# Designing a minibinder for a protein repair methyltransferase

A tryptophan, set in a loop just ahead of a proline and a pair of glutamates, marked one side of this binding site. Beside it lay an exposed strand edge and a helix. The target was a protein-L-isoaspartate O-methyltransferase from unclassified Alphaproteobacteria, and the binder was an 89-residue miniprotein. All structures and binding changes described here were computed, and none was measured in the lab.

Target sequence: MSLNDDAFRAARLVLSLRRAGVSDQRLVEAIETTPRELFVPRAFVENAWDDIELPIDCGQSLTRPVMAGMMIQALDLRPHHRVLEIGCGSGYCTALLSRLSGAVFSMDRYRTLVAKAGETLERLGASGVVLALGDGRLGWPEEAPFDRIIVMGALEEPPDYLLAQLAPHGVGVMPLVRDGEQRLVRFERSGEGRLSETGLARTRFTPLQAGLAREL

Starting binder: MRKLSAEELRRAAYKALKFYLRIMNFDPKDVKYKSDSDKGTVTFSFTVKDDDGNDVPVTLTFTSKIDGGKRIETLTNDNGDVLLEIYRL

This is the structural model for those sequences.
């Protein structure tokens, strides 16, 4: 007889989120009720709710759920927001974003990841999501402007072309490497178009690569 | 998920073409199109200049189809290469 260990594991993750300062009730509820096991490889289903990185296809990894929570909370999402996600990966953060905003545009350089994320999100019944194979450094100007931009790969300098796609009062959250240290950075665009930035937690994302993978 | 109207199909196709043209840095002046709403396709025809300045014909086909609970949009060339792929849920 199998107890409902998933509910217990979800509750433990919720406690970890709150301990890390992730307190936005809509976000915590979205994390608690999004079946994270759908986004992990079968070999790691028992670890789906643990706060660790997990491998996914194409040699990529699924971000720890507490880090995902911290990044999404820093975006300050509203239900009407249009969100650009660079690095859809397995589609887990895409699913969370779709529950918390009005439209999610998500991009990955790996065709395999985009196709699989699409299948997973369809099974979940997600809506308001557009996935594309593309070069994340170029953003998605045809769908710009975006109220929020989140980047799941490290950059060595602020990506001016991508940040230009933020709407007035838009917010971007992304890892940056400066002086050998990688930190999550929050950019905010004023009504006049000026960018300000705030350093957040240290992170360990892999570099955001240009172009498409494997000569699609 | 419902079948796109002829106008919706054309708009989606043209948006995909604009995305592709920007990536390739092409700016053709006279793009012709032919729609087939029943098949969910739009075929674009235009010319670009090669390195020697010669006009080279280009034909691209936008396809929109429904697969389960998602719409899959592709832009392909005459060789069948997929140039763009978009999933809408």
């Amino acid at each position: 007889m199998s107890l409902n260990d998933d509910a217990f594991r979800a509750a433990r993750l919720v406690l970890s989120l709150r301990r890390a300062g992730v307190s936005d009730q809509r976000l915590v509820e979205a994390i608690e009720t999004t079946p994270r096991e759908l986004f992990v490889p079968r070999a790691f289903v028992e670890n789906a709710w643990d706060d660790i990185e997990l491998p996914i296809d194409c040699g990529q990894s699924l971000t720890r759920p507490v880090m995902a929570g911290m990044m999404i909370q820093a975006l300050d999402l509203r239900p009407h927001h249009r969100v650009l996600e660079i690095g859809c990966g397995s589609g887990y953060c895409t699913a969370l974003l779709s529950r918390l905003s009005g439209a999610v545009f998500s991009m990955d350089r790996y065709r395999t990841l985009v196709a699989k994320a699409g299948e997973t999100l369809e099974r979940l019944g997600a809506s308001g999501v557009v996935l594309a194979l593309g070069d994340g450094r170029l953003g998605w100007p045809e769908e710009a402007p975006f109220d929020r931009i989140i980047v799941m790969g490290a950059l060595e300098e602020p990506p001016d072309y991508l940040l230009a796609q933020l709407a007035p009062h838009g917010v971007g959250v992304m890892p940056l490497v400066r002086d050998g240290e990688q930190r999550l950075v929050r950019f905010e665009r004023s009504g006049e178009g000026r960018l300000s930035e705030t350093g957040l937690a240290r992170t360990r994302f892999t570099p955001l690569q240009a172009g498409l993978a494997r000569e699609l | 998920m419902r079948k796109l109207s002829a106008e919706e199909l054309r708009r989606a196709a043209y948006k995909a073409l604009k995305f592709y043209l920007r990536i390739m840095n092409f700016d053709p002046k006279d793009v012709k199109y032919k729609s087939d709403s029943d098949k969910g396709t739009v075929t674009f025809s235009f010319t670009v200049k090669d390195d020697d300045g010669n006009d080279v014909p280009v034909t691209l086909t936008f396809t929109s189809k429904i697969d389960g609970g998602k719409r899959i949009e592709t832009l392909t060339n005459d060789n069948g290469d997929v140039l763009l792929e978009i999933y809408r849920l």

In the starting model, the binder's fifth strand paired with the target's strand edge, from G128 to L133. The binder's first helix lay against the target loop carrying W140, P141, E142 and E143. Each design mutated the running best, which at first was this starting binder.

## 1. R88W

When we introduced R88W, what we saw was steady predicted binding. The arginine, in the binder's fifth strand, had rested on target V130, and tryptophan did the same. Both offer a nonpolar surface to a valine, so the charge was probably dispensable. The mutation was not kept.

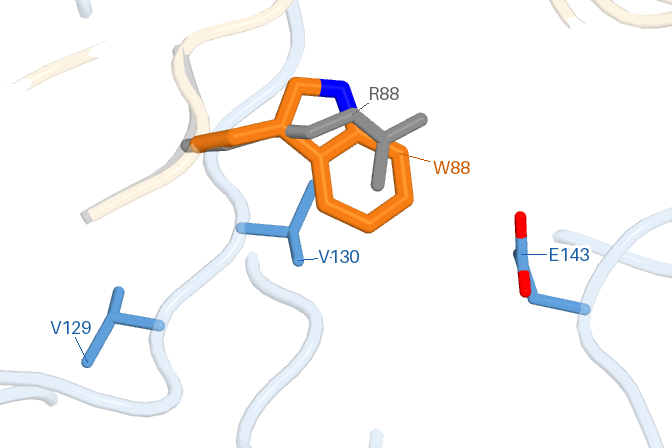
R88W near target V129, V130 and E143, with the old side chain gray, the new one orange and target residues blue. In every panel, a dashed line is a polar contact in that particular model; the text counts only contacts that most of the models share.

## 2. L84G

Seemingly, the L84G variant's predicted affinity was higher than that of the running best. Neither residue at this fifth-strand position made lasting contact with the target. Elsewhere, binder F19 reached target G134, binder R22 hydrogen-bonded to the backbone of target L138, and binder E85 settled against target R111. Glycine may have let the strand adjust, though the contacts did not establish a cause. This design became the running best.

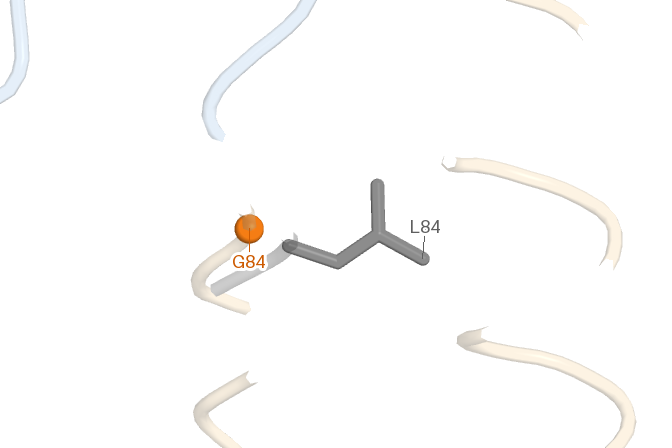
L84G, with no target residue close enough to be drawn.

## 3. S45T

With S45T swapped in, the binder was predicted to bind much like the running best. Serine and threonine alike stayed clear of the target, in the binder's second strand. Binder R22 lost its new hydrogen bond and binder E85 its new packing, suggesting that neither mattered much. Serine was retained.

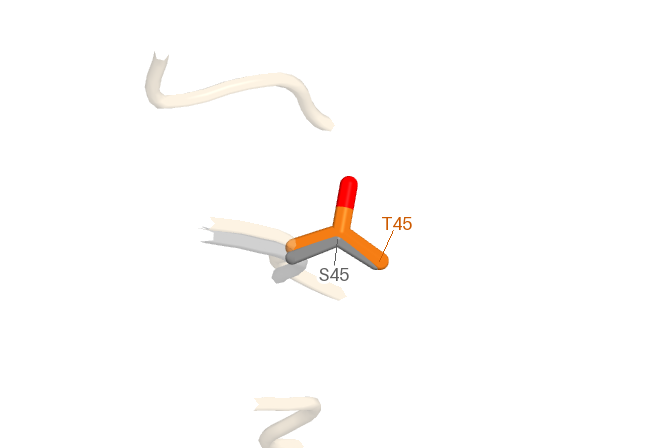
S45T, with no target residue near enough to appear.

## 4. V82W

Introducing V82W gave looser predicted binding. Valine, in a binder loop, had leaned on target R111, and tryptophan still did, while binder R22 again lost its hydrogen bond to target L138. The large ring may have fitted poorly beside the arginine, but the contacts offered no clear explanation. Valine stayed.

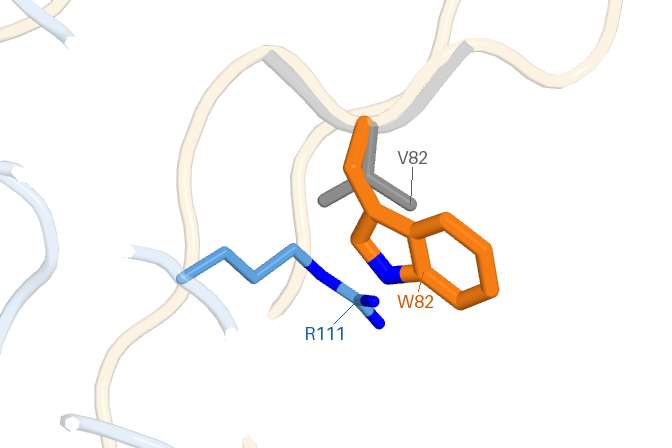
V82W beside target R111.

## 5. E85G

The E85G variant's predicted affinity was far lower than that of the running best, and the model could not place it reliably on the target. Glutamate, in the binder's fifth strand, had formed a salt bridge with target R111 and paired backbone to backbone with target L133. Glycine removed the charge and is a poor strand former, so it plausibly undermined both interactions. It was discarded.

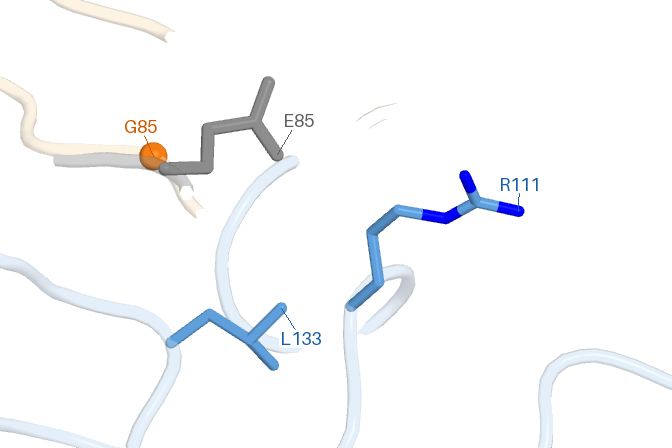
E85G with target R111 and L133.

## 6. G69L/I86V/R88H/L89Q

With G69L/I86V/R88H/L89Q swapped in, the design ended up a much weaker predicted binder. In a binder loop, L69 kept glycine's backbone hydrogen bond to target E122 and added packing there. Binder V86 and H88 touched target A132 and V130, as their predecessors had.

The larger change was at the binder's last residue. L89 had nestled among target L121, E122, V129 and L131. Glutamine preserved the strand pairing but traded that packing for a hydrogen bond to the backbone of target G118. A polar amide in a greasy hollow was a likely culprit, although it was never tested alone. None of the mutations was kept.

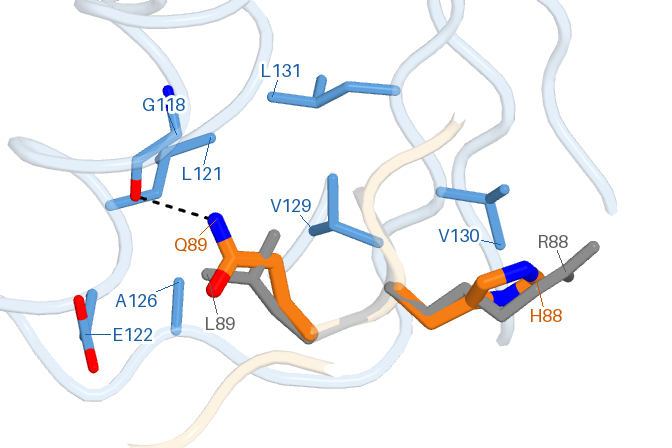
L89Q and R88H among target G118, L121, E122, A126, V129, V130 and L131.

## 7. K15R/F19L/E85D/Y87S

When we introduced K15R/F19L/E85D/Y87S, predicted binding became far looser, and no dependable arrangement of the complex emerged. On the binder's helix, K15 had formed a salt bridge with target E143, and F19 had touched target M107, G134, W140 and E142. On its strand, E85 had paired with target R111, and Y87 had covered target V114, A115 and L131. Serine would leave that nonpolar patch largely bare, but the blame could not be divided among the mutations. The running best stood.

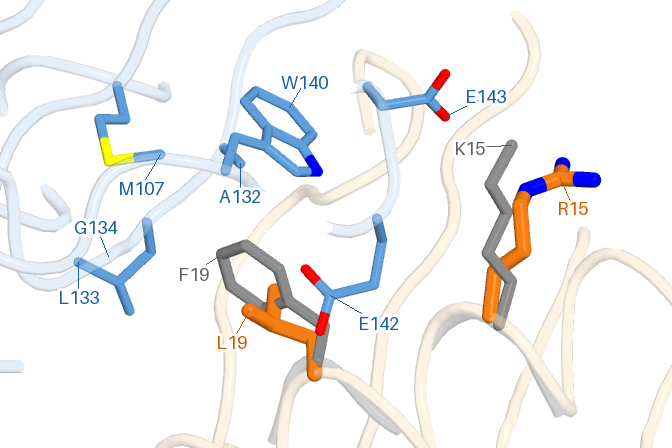
F19L and K15R, laid onto the earlier design's pose, with target M107, A132, L133, G134, W140, E142 and E143.

## 8. E85W

Compared with the running best, E85W had much lower predicted affinity. Tryptophan kept the backbone pairing with target L133 and lay against target R111, but it could not form the salt bridge. Binder V82 and I86 also lost their packing, while binder I23 reached target L212. Together with E85G, this suggested that the position needed a negative charge, for which bulk was no substitute. The mutation was dropped.

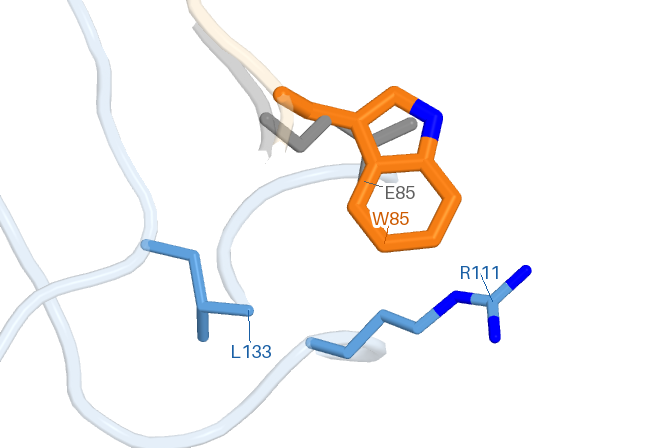
E85W next to target R111 and L133.

## 9. R22K/I86P/R88Q/L89F

Swapping in R22K/I86P/R88Q/L89F left a far weaker predicted binder whose position on the target was uncertain. R22, on the binder's helix, had engaged target L138, P141 and E142, while binder I86, R88 and L89 had lined the target's strand. Proline lacks a backbone NH and tends to disrupt sheets, and phenylalanine may have crowded the leucine's hollow. Neither explanation was isolated, and the set was rejected.

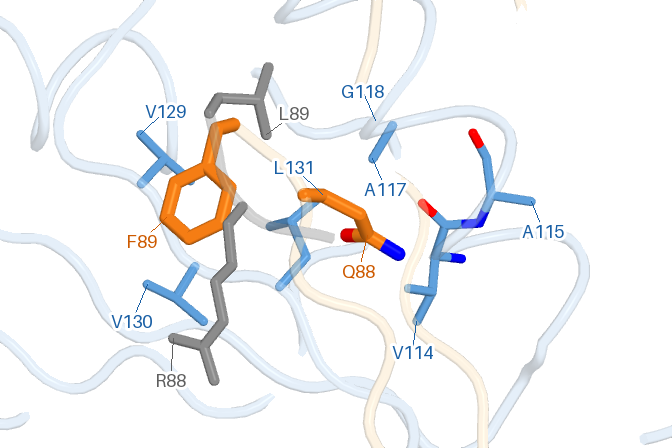
L89F and R88Q, laid onto the earlier design's pose, with target V114, A115, A117, G118, V129, V130 and L131.

## 10. I86N

Introducing I86N left predicted binding steady. Asparagine touched target A132 just as isoleucine had. This fifth-strand position evidently tolerated a polar side chain, perhaps because little surface was buried against so small a partner. Isoleucine remained in the running best.

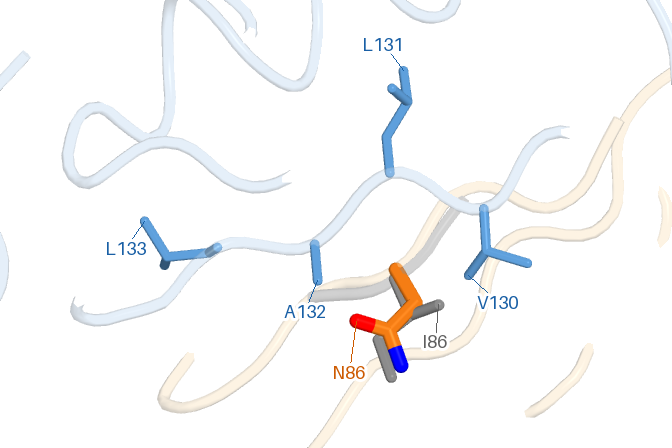
I86N alongside target V130, L131, A132 and L133.

## 11. R22I/G69N/K70Y/V82Y

The predicted affinity of R22I/G69N/K70Y/V82Y fell far below that of the running best, with no trustworthy binding geometry. Binder R22 and K70, the latter in the fourth strand, had formed salt bridges with target E142 and E122, and neither replacement was charged. The loop mutations altered binder G69, whose backbone had bonded to target E122, and put a ring at binder position 82, beside target R111. Lost charge pairing was a reasonable but unproven cause. Nothing was carried forward.

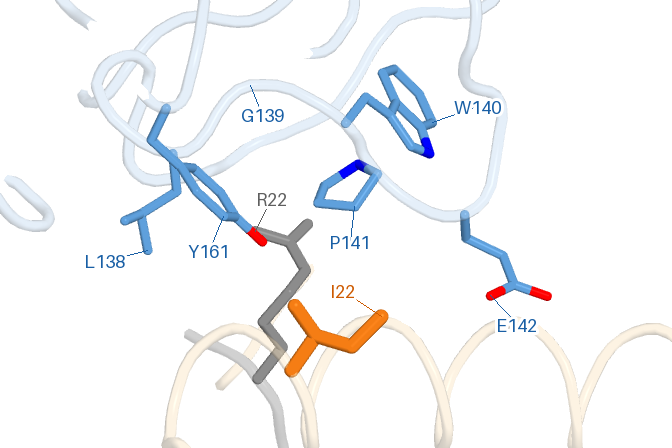
R22I with target L138, G139, W140, P141, E142 and Y161.

## 12. Y87K

With Y87K swapped in, the design ended up a much weaker predicted binder. Lysine kept the backbone pairing with target L131 and gained a salt bridge to target E122, but gave up tyrosine's packing against target V114, A115 and L131. Binder R22, G69 and V82 also lost contacts. A new charge pair apparently could not repay the loss of a ring covering this nonpolar patch, so tyrosine stayed.

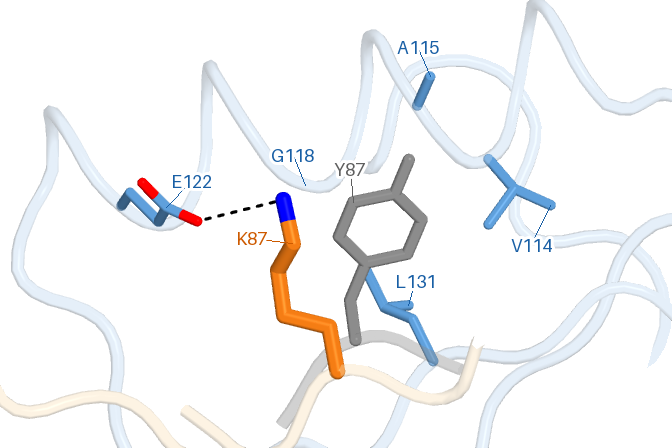
Y87K among target V114, A115, G118, E122 and L131.

## 13. F19W

When we introduced F19W, we saw essentially unchanged predicted binding. Phenylalanine, on the binder's helix, had touched target M107, G134, W140 and E142, whereas tryptophan held only E142. Binder I86 now reached target W140, and binder R22 and E85 shed the contacts gained with L84G. The phenylalanine's exact fit therefore seemed unimportant. The running best was unchanged.

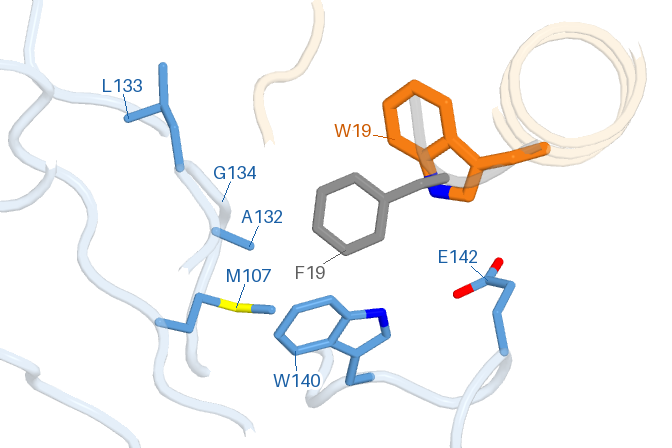
F19W with target M107, A132, L133, G134, W140 and E142.

## 14. E85D

Seemingly, E85D had higher predicted affinity than the running best. Aspartate preserved the packing and salt bridge with target R111 and the backbone pairing with target L133. On the binder's helix, K18 gained contact with target E142, F19 with target A132, and Y20 with the backbone of target L133, although binder I86 loosened from target A132.

The shorter acid may have let the helix settle differently while keeping the charge pair. Its success alone also suggested that it had not, by itself, caused the loss in design 7. This design became the running best.

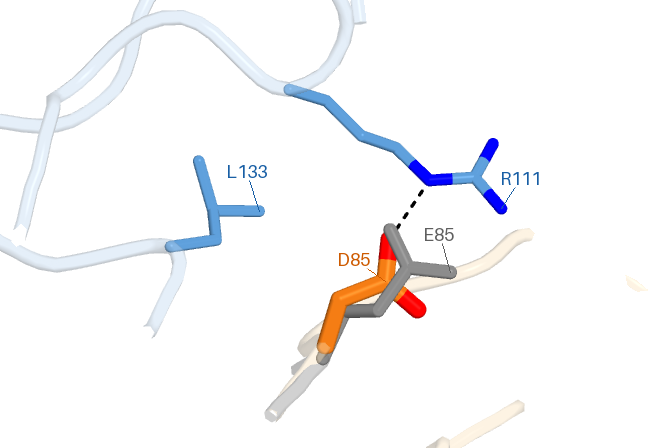
E85D beside target R111 and L133.

## 15. R22W

Swapping in R22W produced a far weaker predicted binder. Tryptophan still lay on target P141 and also reached target Y161, but the salt bridge to target E142 was gone. Binder F19 lost part of its packing, and small gains at binder K70, D85 and L89 did not compensate. The acidic target loop appeared to favor arginine's charge over extra aromatic surface. Arginine was retained.

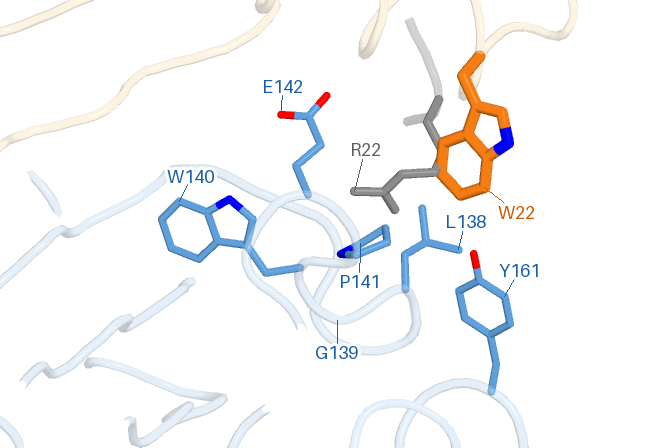
R22W with target L138, G139, W140, P141, E142 and Y161.

## 16. F19Y/R22Q/I86W/L89K

Introducing F19Y/R22Q/I86W/L89K gave much looser predicted binding, and the model found no convincing placement. Binder F19 had sat against target W140 and its neighbors, while binder I86 had only grazed the target's strand. Glutamine removed the charge with which binder R22 met target E142, and lysine put a charge where binder L89 had touched target L121 and V129. Either could have been costly, but their effects were not separated. The set was discarded.

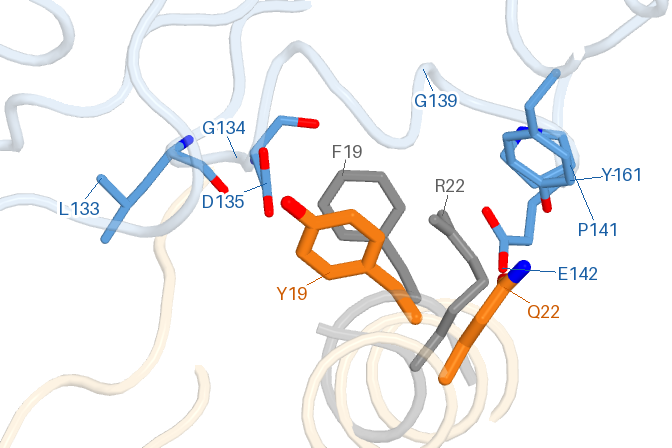
F19Y and R22Q, laid onto the earlier design's pose, with target L133, G134, D135, G139, P141, E142 and Y161.

## 17. F19M/M24K/D78E/D85E

The F19M/M24K/D78E/D85E variant's predicted affinity was higher than that of the running best. Methionine narrowed the contacts of binder position 19 to target W140. Binder positions 24, in the helix, and 78, in a loop, had no lasting target contact before or after. The restored E85 kept the salt bridge to target R111 and the pairing with target L133.

Elsewhere, binder K15, R22 and I86 gained packing against target E142, L138 and A132, respectively, while binder Y20 let go of target L133. The contacts did not clearly explain the gain, and no single mutation could be credited. The whole set was kept.

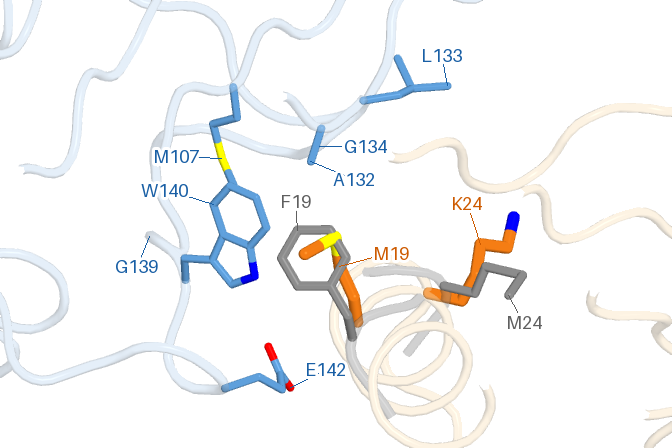
F19M and M24K with target M107, A132, L133, G134, G139, W140 and E142.

## What this target wanted from a binder

Design 17 was the best overall, with a confidently modelled interface and far better predicted binding than the start. It carried F19M/M24K/D78E/L84G, position 85 having returned to glutamate.

Final binder: MRKLSAEELRRAAYKALKMYLRIKNFDPKDVKYKSDSDKGTVTFSFTVKDDDGNDVPVTLTFTSKIDGGKRIETLTNENGDVLGEIYRL

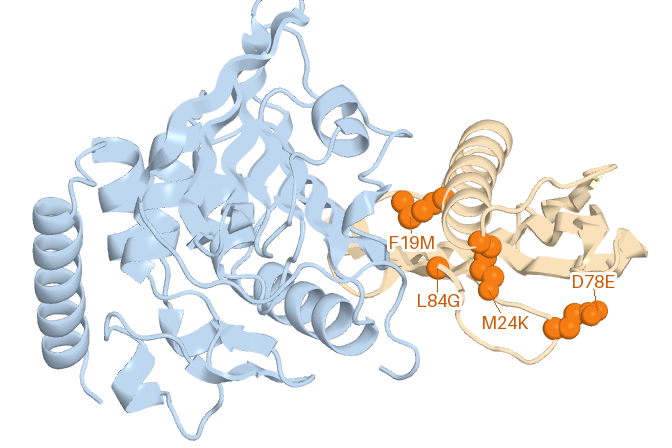
The whole final complex, with the target pale blue, the binder pale orange and side chains that differ from the start shown as orange spheres.

The predictions favored a binder strand paired with the target's strand edge through the backbones of binder positions 85, 87 and 89. Position 85 needed an acid, glutamate or aspartate, facing target R111. Position 87 favored tyrosine over the nonpolar patch of target V114, A115 and L131. Leucine at 89 suited the hollow by target L121 and V129, though it was only ever replaced alongside other mutations.

Around that strand, the predictions favored arginine at binder position 22, facing target E142. Binder K15 and K70 also paired with target acids, E143 and E122, but were not tested singly. Compact valine was preferred to tryptophan at binder position 82, and glycine to leucine at 84. Binder position 19 accepted several large nonpolar side chains, while 86 tolerated asparagine and 88 tryptophan.

The changes to avoid, on these predictions, were removing the charge at binder position 22 or 85, trading the ring at 87 for a charge, and adding bulk at 82. Proline within the pairing strand and polar residues at 89 were also suspect.